Side-chain substitutions in an antibody Fv modelled against UPF0102 protein HMPREF9290_1074

The site on UPF0102 protein HMPREF9290_1074, from Bacillota, poses a problem of mixed chemistry. Its helices, strands and loops place isoleucine, methionine and phenylalanine side chains among glutamines and charged groups. A binder has to cover the nonpolar surface while leaving each polar group either in water or with a suitable partner. All structures and outcomes described here are computed, and none has been confirmed by experiment.

Target sequence: MTTYKKTVGDFGEDLVEEYLRNKGYDILYRNFRKPFGEIDIIARIDEIVVFVEVKTRKNKYFANPSEAVTISKQQKIIKASQAYLMENDLTDSIIRFDVAEVIRVDWEINYIENAF

Starting Fv: VH: QVQLVESGGGVVRPGRSLRLSCAASGFTFSNYDMNWVRQAPGKGLEWVAYISSDGSDIYYRDSVKGRFTISRDDSKNTLYLQMNSLRTEDTAVYYCARNGVAIVFPDIRIHPLLVWGLGTTVTVSS VL: DIVMTQSPLSLSVTPGEPASISCRSSQSLVNSYLLILLDWYLQKPGHSPQLLIYLVDLRGSGVPDRFSGSGSGTEYTLKISRVEAEDVGVYYCMQGLQFPPTFGQGTKLEIK

Here is the predicted structure of the unmutated complex.
């Protein structure tokens, strides 16, 4: 049996994965990484492949500008998504980029479809 | 099996017309932007025309504007190029090409041209 | 129109040796998402073009890892670490940033 320690980020991603499964999504991959970018969760609903960025925030009332998905971060996610689609023969898929905000005070998820 | 097959090429005299077709299979045609690219004998690649997946955006290279019309029939999975007032400099192999993924970003994007047809030859000569 | 300039236009390489092809754009190829819209295509003799490299440095499906791309700004490079006989053909860079999309003139690769 392997002892596993979770960071706050790992727990947030686990919650988002469960949220997506409860909404009827299939989870295709977690933590897809390339030297040029990474994607937290890759999922599918119907015929749409969904790339999800997970953000953890302290509460709903305080938005730190550094916690936004910047244009630079969006570039990295988009580039990594193209690599995923090519490697997995999914280039004929409709795709979507979502953001899941995990609020740490109550572990609530604010889920944003088509975030970018 | 994603596939594009062109047809309708031939030999015609200057001033005449031809209609090229590109039959698509193995993917949901209506989700993709499509292009025509040509290659004159012994020359490089030259983009000709573009049509967006919903048909709302259409662009041509300057030398064919007013003479060529790109269109699509999604019910037949077919891309078309109507070529009127043909000139000797239109002599080329014509390829249809599909973009890489079905997403359209706010910037106009024509890359990558991931799926290419086999080409159809158009010869315009006296 | 964005002009794409390739060099060299012709390249003769001994099998097993490296090759390098340059592509220069007349302006930046960066879009609003900071993606660089520069692709490379290979046209083997008697065949349709095929995608080789996209977004500067991403390999197309089935493309061997001896092919690599790099560059930024207006200068881009395609490298083949060890040329094989099957690599013969004409290599084109293409910009997809704005209409009309434009190709370089092509670089013909031959085996010595």
């Amino acid at each position: 049996m392997t002892t596993y320690k979770k960071t706050v980020g790992d727990f947030g991603e686990d919650l988002v994965e469960e949220y997506l499964r409860n909404k009827g999504y299939d989870i295709l991959y977690r933590n897809f990484r390339k030297p040029f970018g990474e994607i937290d969760i890759i999922a599918r609903i119907d015929e749409i492949v969904v790339f999800v960025e997970v953000k953890t925030r302290k509460n709903k009332y305080f938005a730190n500008p550094s916690e936004a998905v910047t244009i630079s971060k969006q570039q990295k996610i988009i580039k990594a998504s193209q690599a995923y689609l090519m490697e997995n023969d999914l280039t004929d898929s409709i795709i979507r980029f979502d953001v899941a905000e995990v609020i740490r005070v109550d572990w609530e998820i604010n889920y944003i479809e088509n975030a970018f | 099996q994603v596939q594009l097959v062109e047809s309708g090429g031939g030999v015609v005299r200057p001033g005449r017309s031809l209609r090229l077709s590109c039959a698509a299979s193995g993917f949901t045609f209506s989700n993709y932007d499509m292009n025509w690219v040509r290659q004159a004998p012994g020359k490089g690649l030259e983009w000709v025309a573009y049509i967006s997946s919903d048909g709302s955006d259409i662009y041509y290279r300057d030398s064919v504007k007013g003479r060529f019309t790109i269109s699509r029939d999604d019910s037949k999975n077919t891309l078309y190029l109507q070529m009127n007032s043909l000139r000797t400099e239109d002599t080329a192999v014509y390829y249809c090409a599909r973009n890489g993924v079905a997403i359209v970003f706010p910037d106009i994007r024509i890359h990558p041209l991931l799926v290419w047809g086999l080409g159809t030859t158009v010869t315009v000569s006296s | 129109d964005i002009v794409m300039t390739q060099s060299p236009l012709s390249l003769s390489v001994t099998p097993g040796e490296p090759a390098s092809i340059s592509c220069r754009s007349s302006q930046s190829l960066v879009n609003s998402y900071l993606l660089i819209l520069l692709d490379w295509y290979l046209q083997k003799p008697g065949h349709s073009p095929q995608l080789l490299i996209y977004l500067v440095d991403l390999r197309g499906s089935g493309v061997p890892d001896r092919f690599s791309g790099s560059g930024s700004g207006t200068e881009y490079t395609l490298k083949i670490s060890r040329v094989e006989a099957e690599d013969v053909g004409v290599y084109y860079c293409m910009q997809g940033l704005q209409f009309p999309p434009t190709f370089g003139q092509g670089t013909k690769l031959e085996i010595k």

Binder residues are labelled HC (heavy chain) or LC (light chain) and are numbered sequentially along each chain, without an antibody numbering scheme. Each variant is made from, and compared with, the working design, meaning the best design up to that point.

1. HC N31D is predicted to destabilize the complex. In the starting design, HC Asn31 of CDR-H1 rests against Ile94 in a target strand. Aspartate has nearly the same shape but carries a negative charge, which may be costly to shield from water beside a hydrocarbon side chain. The variant cannot be placed reliably on the target, so its new contacts are unknown.

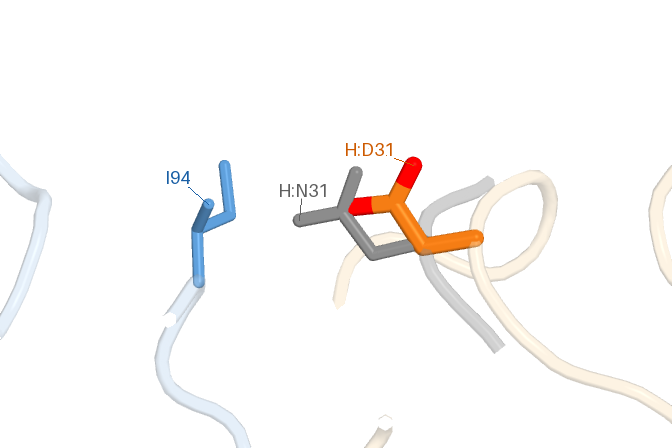
HC N31D is shown with target Ile94, with the old side chain in gray, the new one in orange and the target in blue. The close-ups each come from a single predicted structure, whose polar contacts are dashed; some don't hold up in repeat predictions, and the text doesn't count them.

2. LC S32V, in CDR-L1, is also predicted to destabilize the complex. LC Ser32 only grazes target Ile71, and no dependable binding geometry emerges with valine. So slight a contact does not explain the loss, although a β-branched residue might suit the loop less well than a small polar one. Serine is retained.

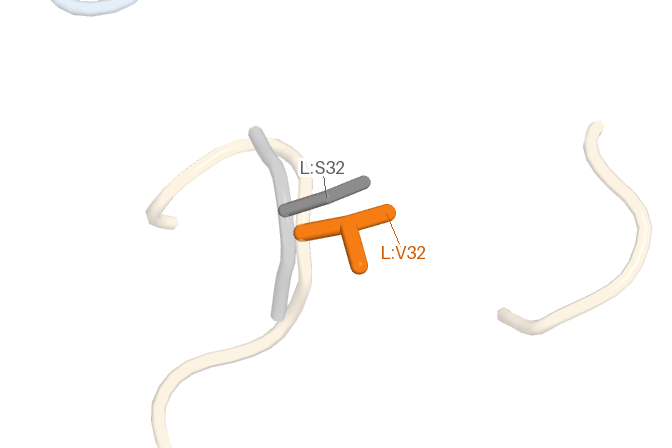
LC S32V is shown alone, as no target residue lies close enough to be drawn.

3. With LC G60L, the prediction is a less stable complex. LC Gly60 of CDR-L2 lies at the fringe of target Met86. Leucine could in principle pair well with methionine, but the modelled arrangement is too uncertain to show such a contact. The bulky nonpolar side chain may fit poorly here, and glycine stays.

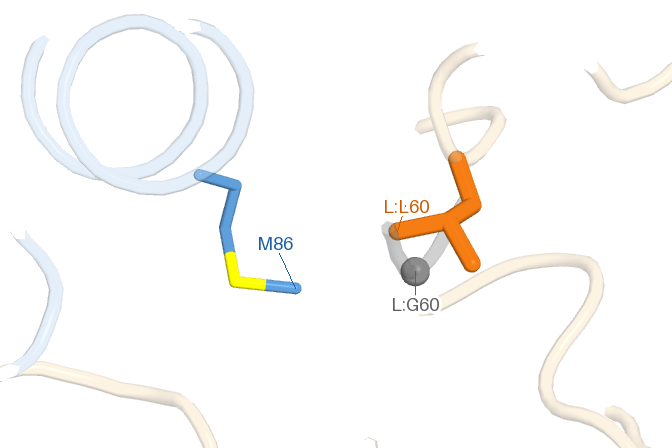
LC G60L is shown beside target Met86.

4. HC N31F is predicted to destabilize the complex. It replaces the asparagine that meets target Ile94 with an aromatic ring, and the resulting structure is not reliable enough to assign contacts. A nonpolar neighbour on the target evidently does not guarantee a gain from a more hydrophobic side chain, perhaps because a rigid ring is hard to accommodate. The mutation is dropped.

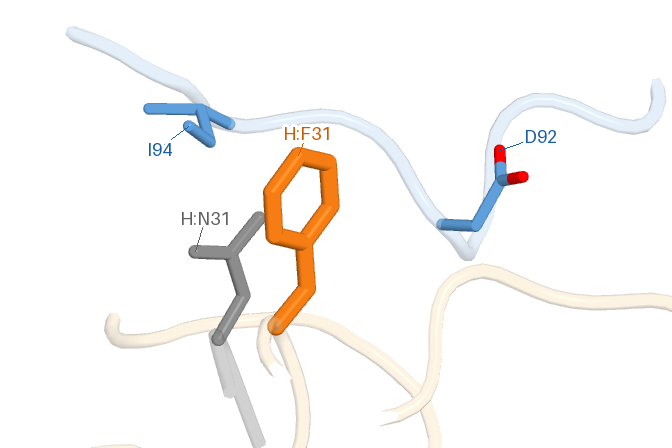
HC N31F is shown with target Asp92 and Ile94.

5. Destabilization is predicted for LC Y33I. LC Tyr33 of CDR-L1 lies against Ile78 on a target helix, whereas the position of the isoleucine variant remains unresolved. Isoleucine preserves hydrophobic character but gives up the reach, flat face and hydroxyl of tyrosine, any of which may matter. Tyrosine is kept.

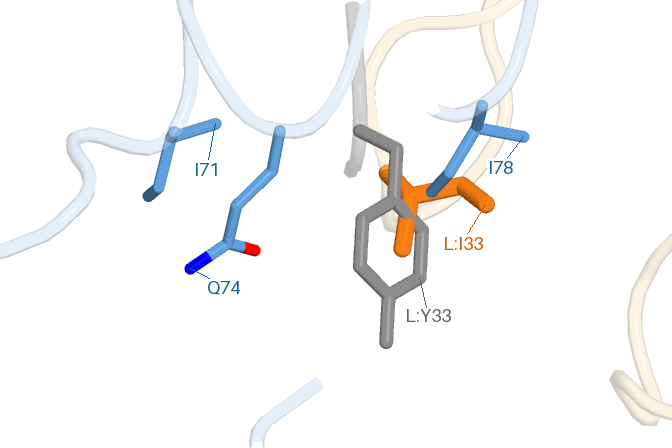
LC Y33I is shown with target Ile71, Gln74 and Ile78.

6. LC L35N lowers the predicted stability of the complex. LC Leu35, also in CDR-L1, covers target Gln75 and Ile78, about a helical turn apart. No trustworthy contacts are available for asparagine. A likely explanation is that an amide, though similar in size, is a poor substitute for hydrocarbon next to target Ile78. Leucine stays.

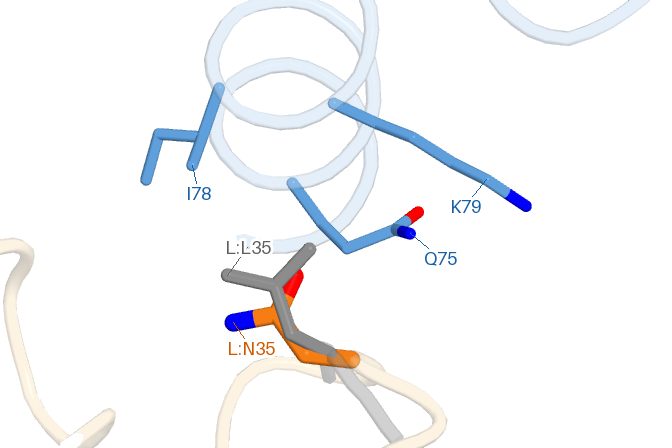
LC L35N is shown with target Gln75, Ile78 and Lys79.

7. LC L55V is predicted to destabilize the complex. LC Leu55 of CDR-L2 sits against target Lys79 and Gln82, whose methylene groups offer nonpolar surface beneath their polar tips. Valine is shorter and branches nearer the backbone, so it may fail to reach that surface, although the variant is modelled with too little certainty to tell. The starting sequence remains the working design.

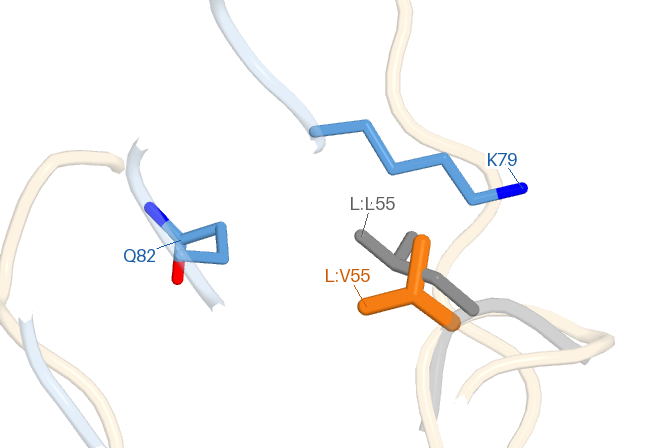
LC L55V is shown with target Lys79 and Gln82.

8. HC Y32F is predicted to stabilize the complex substantially. HC Tyr32 of CDR-H1 hydrogen bonds to the backbone of target Thr91 and Asp92 and leans on Asp92. Phenylalanine keeps the ring contact and loses the hydrogen bonds, while HC Arg98 of CDR-H3 gains a hydrogen bond to the backbone of target Thr91. Removing the hydroxyl may let the arginine serve as a better partner for this loop, suggesting that an existing hydrogen bond is not always the best one available. This variant becomes the working design.

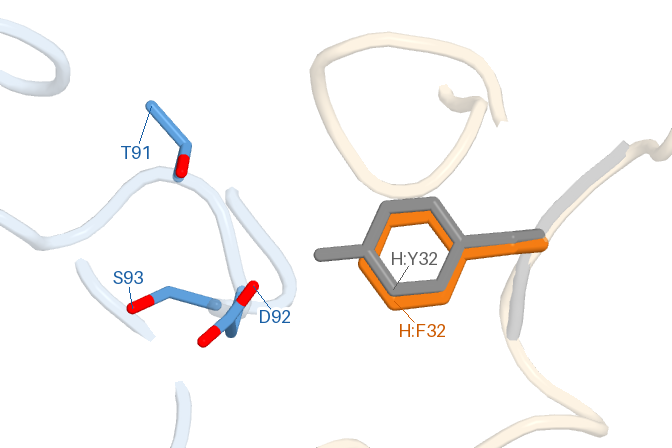
HC Y32F is shown with target Thr91, Asp92 and Ser93.

9. For LC L34V, the complex is predicted to be destabilized. LC Leu34 of CDR-L1 spans target Ile71 and Gln75. Valine still touches target Gln75 and hydrogen bonds to it through its own backbone, but no longer reaches Ile71. Contacts also disappear between LC Tyr33 and target Ile78, and between HC Val104 and target Ile95. The lost hydrophobic coverage appears to outweigh the added bond, and leucine is retained.

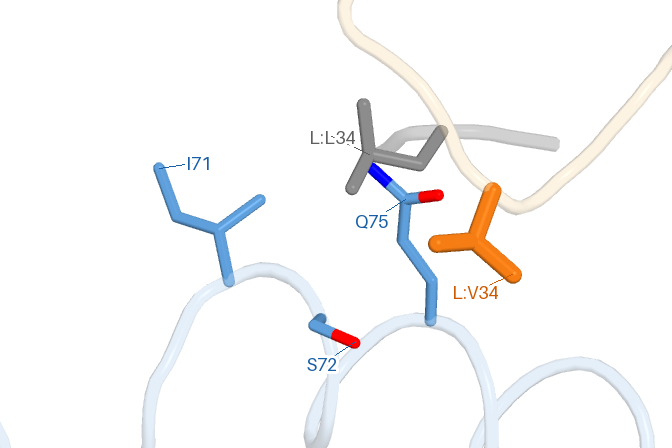
LC L34V is shown with target Ile71, Ser72 and Gln75.

10. HC V101I leaves predicted stability essentially unchanged. In the working design, HC Val101 of CDR-H3 contacts target Leu85. Isoleucine keeps that contact and extends to target Gln82, Thr91 and Ile95. There seems to be room for the extra carbon, but touching more residues brings no evident benefit, and the mutation is not carried forward.

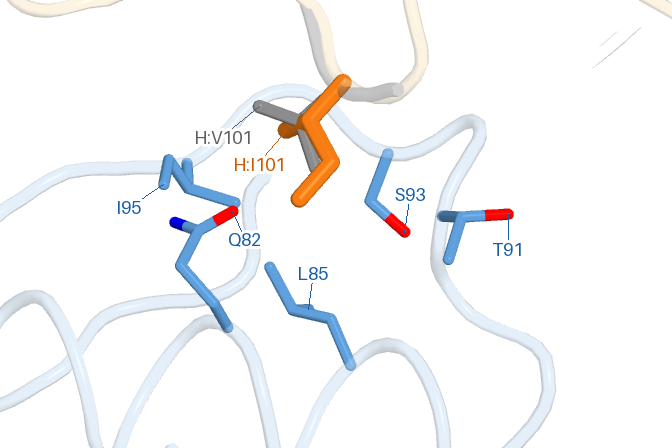
HC V101I is shown among target Gln82, Leu85, Thr91, Ser93 and Ile95.

11. HC N31R is predicted neither to stabilize nor to destabilize the complex appreciably. Arginine preserves the contact of asparagine with target Ile94, forms a salt bridge with target Glu47 and hydrogen bonds to the backbone of target Asp92. However, HC Arg98 loses its bond to the backbone of target Thr91, which may cancel the gains. A flexible cation seems better tolerated here than aspartate or phenylalanine, though those were tested before HC Y32F was adopted. Asparagine stays.

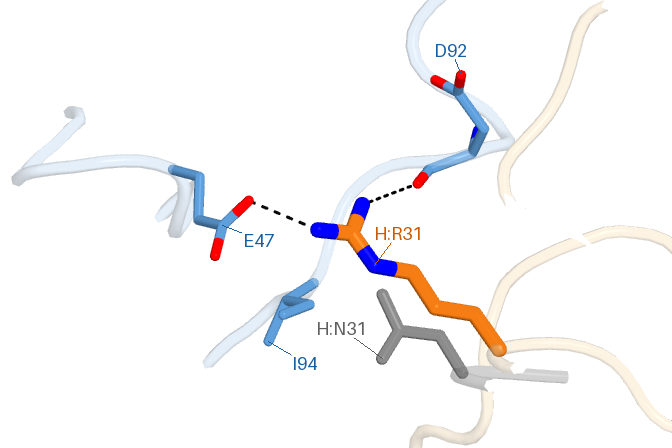
HC N31R is shown with target Glu47, Asp92 and Ile94.

12. HC P112Y is predicted to stabilize the complex. HC Pro112 of CDR-H3 has no persistent contact with the target, and tyrosine only brushes target Gln82 and Met86. The clearer changes occur elsewhere: HC Phe27 meets target Asp92, HC Ala102 forms a backbone-to-backbone hydrogen bond with target Ile95, and HC Ile103 settles against that same residue. The benefit is therefore probably indirect, with removal of the constrained proline perhaps letting CDR-H3 align with the target strand. The working design now carries HC Y32F/P112Y.

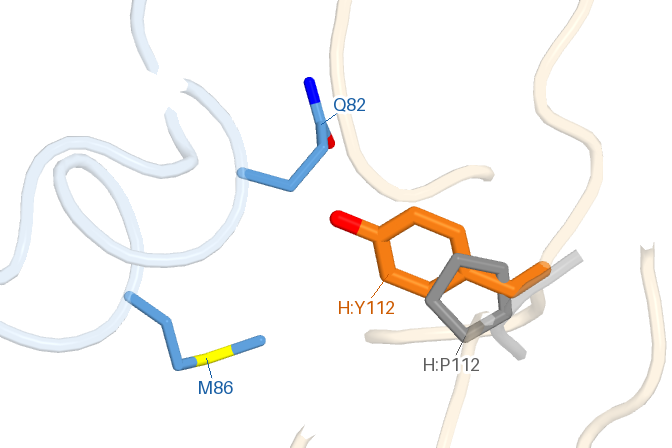
HC P112Y is shown with target Gln82 and Met86.

13. HC G100D is predicted to destabilize the complex severely. HC Gly100 of CDR-H3 makes only marginal contact with target Thr91. Aspartate presses against that threonine and hydrogen bonds to it, and HC Tyr112 gains firmer contact with target Met86. In exchange, HC Arg98 loses both its hydrogen bond to the target Thr91 backbone and its salt bridge with target Asp92, and HC Phe27 also separates from Asp92. The new carboxylate may compete for the arginine or repel the acidic target loop, or the binder backbone may need glycine here. The mutation is discarded.

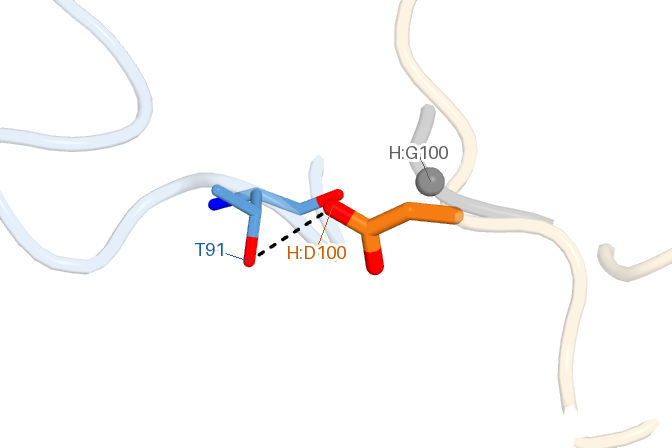
HC G100D is shown beside target Thr91.

14. Stabilization is predicted for HC F105N. HC Phe105 of CDR-H3 lies against target Ile78 and Phe97 in the starting design, but in the working design it merely skims target Asn114. Asparagine instead contacts target Phe116, while LC Tyr54 loses a packing contact with target Gln82. The contacts do not fully explain the gain, but a small polar residue may be preferable to a large ring that is left with little to cover. The working design becomes HC Y32F/F105N/P112Y.

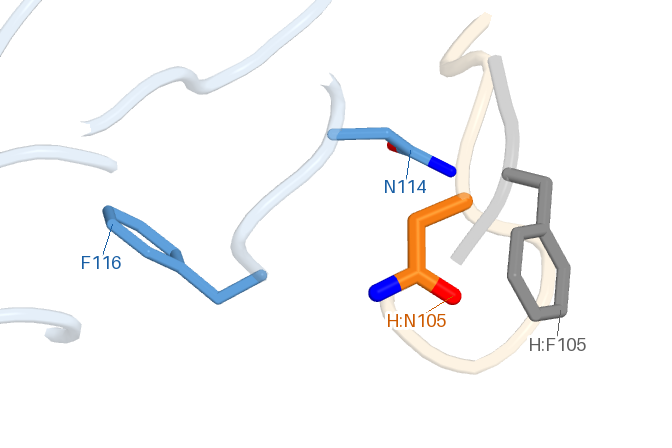
HC F105N is shown with target Asn114 and Phe116.

15. LC G60D has no clear effect on predicted stability. Aspartate makes fuller contact with target Met86 than glycine does, LC Tyr54 regains its packing against target Gln82, and LC Ser61 hydrogen bonds to target Asp89. Meanwhile, HC Leu114 and LC Ser61 both lose contact with target Met86, so the changes plausibly offset one another. The position can thus accept a side chain in this background, despite the earlier result with leucine, but glycine is kept.

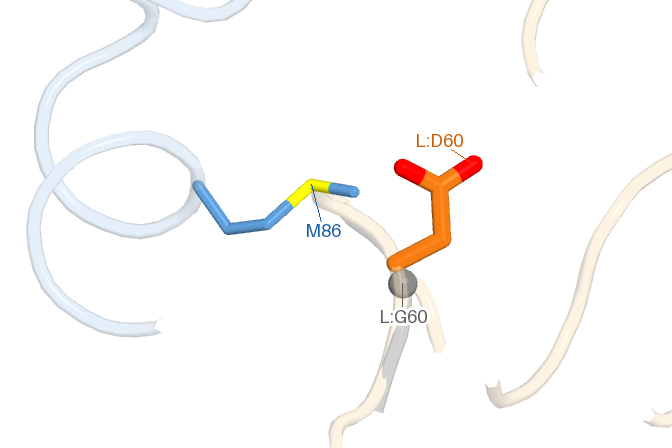
LC G60D is shown beside target Met86.

16. With HC L114Y, the complex is predicted to be about as stable as before. HC Leu114 of CDR-H3 lies against target Met86 and Thr91, and tyrosine touches the same residues. Either an aliphatic or an aromatic side chain appears able to cover this patch. The working design is unchanged.

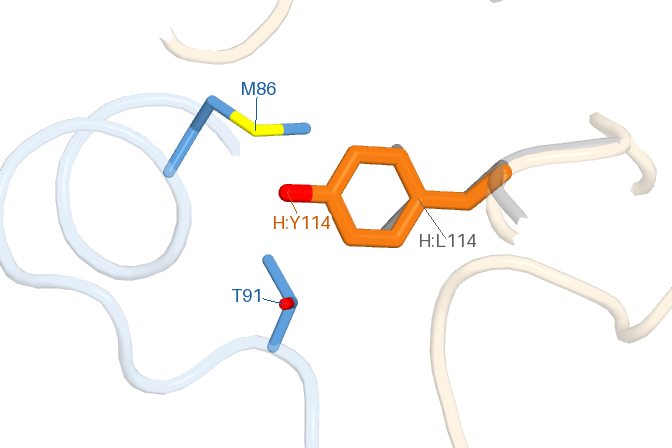
HC L114Y is shown with target Met86 and Thr91.

The best design overall is variant 14, which combines HC Y32F/F105N/P112Y with the original light chain. It is predicted to form a far more stable complex than the starting Fv, and its interface is modelled with confidence.

Final Fv: VH: QVQLVESGGGVVRPGRSLRLSCAASGFTFSNFDMNWVRQAPGKGLEWVAYISSDGSDIYYRDSVKGRFTISRDDSKNTLYLQMNSLRTEDTAVYYCARNGVAIVNPDIRIHYLLVWGLGTTVTVSS VL: DIVMTQSPLSLSVTPGEPASISCRSSQSLVNSYLLILLDWYLQKPGHSPQLLIYLVDLRGSGVPDRFSGSGSGTEYTLKISRVEAEDVGVYYCMQGLQFPPTFGQGTKLEIK

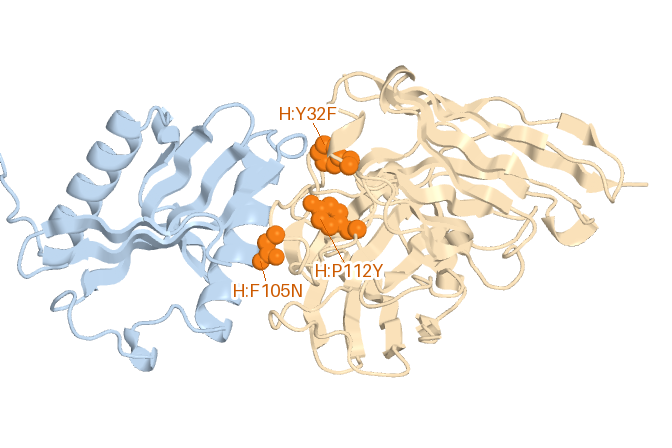
The whole final complex is shown with the target in pale blue, the binder in pale orange and the side chains that differ from the start as orange spheres.

On the helical part of the target, the predictions favor nonpolar side chains with sufficient reach. LC Tyr33, Leu34 and Leu35 together cover target Ile71, Gln75 and Ile78, and LC Leu55 meets target Lys79 and Gln82. The shorter or more polar replacements tested at these positions are all disfavored. LC Asp57 supplies a salt bridge to target Lys79, although its contribution is not tested. Target Met86 is covered by LC Tyr54, LC Ser61 and HC position 114, where leucine and tyrosine serve about equally.

Along the target strand from Ile94 to Phe97, the favored design uses the nonpolar run from HC Val101 to Val104, with backbone hydrogen bonds from HC Ala102 and Val104 to target Ile95. HC Ile108 bridges target Ile78, Phe97 and Phe116. Within this binder loop, tyrosine is preferred to proline at HC position 112 and, with that tyrosine present, asparagine is preferred to phenylalanine at HC position 105.

At target Thr91 and Asp92, the predictions favor phenylalanine over tyrosine at HC position 32, with HC Arg98 providing the hydrogen bond and salt bridge and HC Gly100 left in place. They disfavor aspartate or phenylalanine at HC position 31, valine at LC position 32, leucine at LC position 60 and, most strongly, aspartate at HC position 100. Across the site, added contacts offer little predicted benefit when they cost the binder its hydrophobic coverage or the hold of HC Arg98 on the target loop.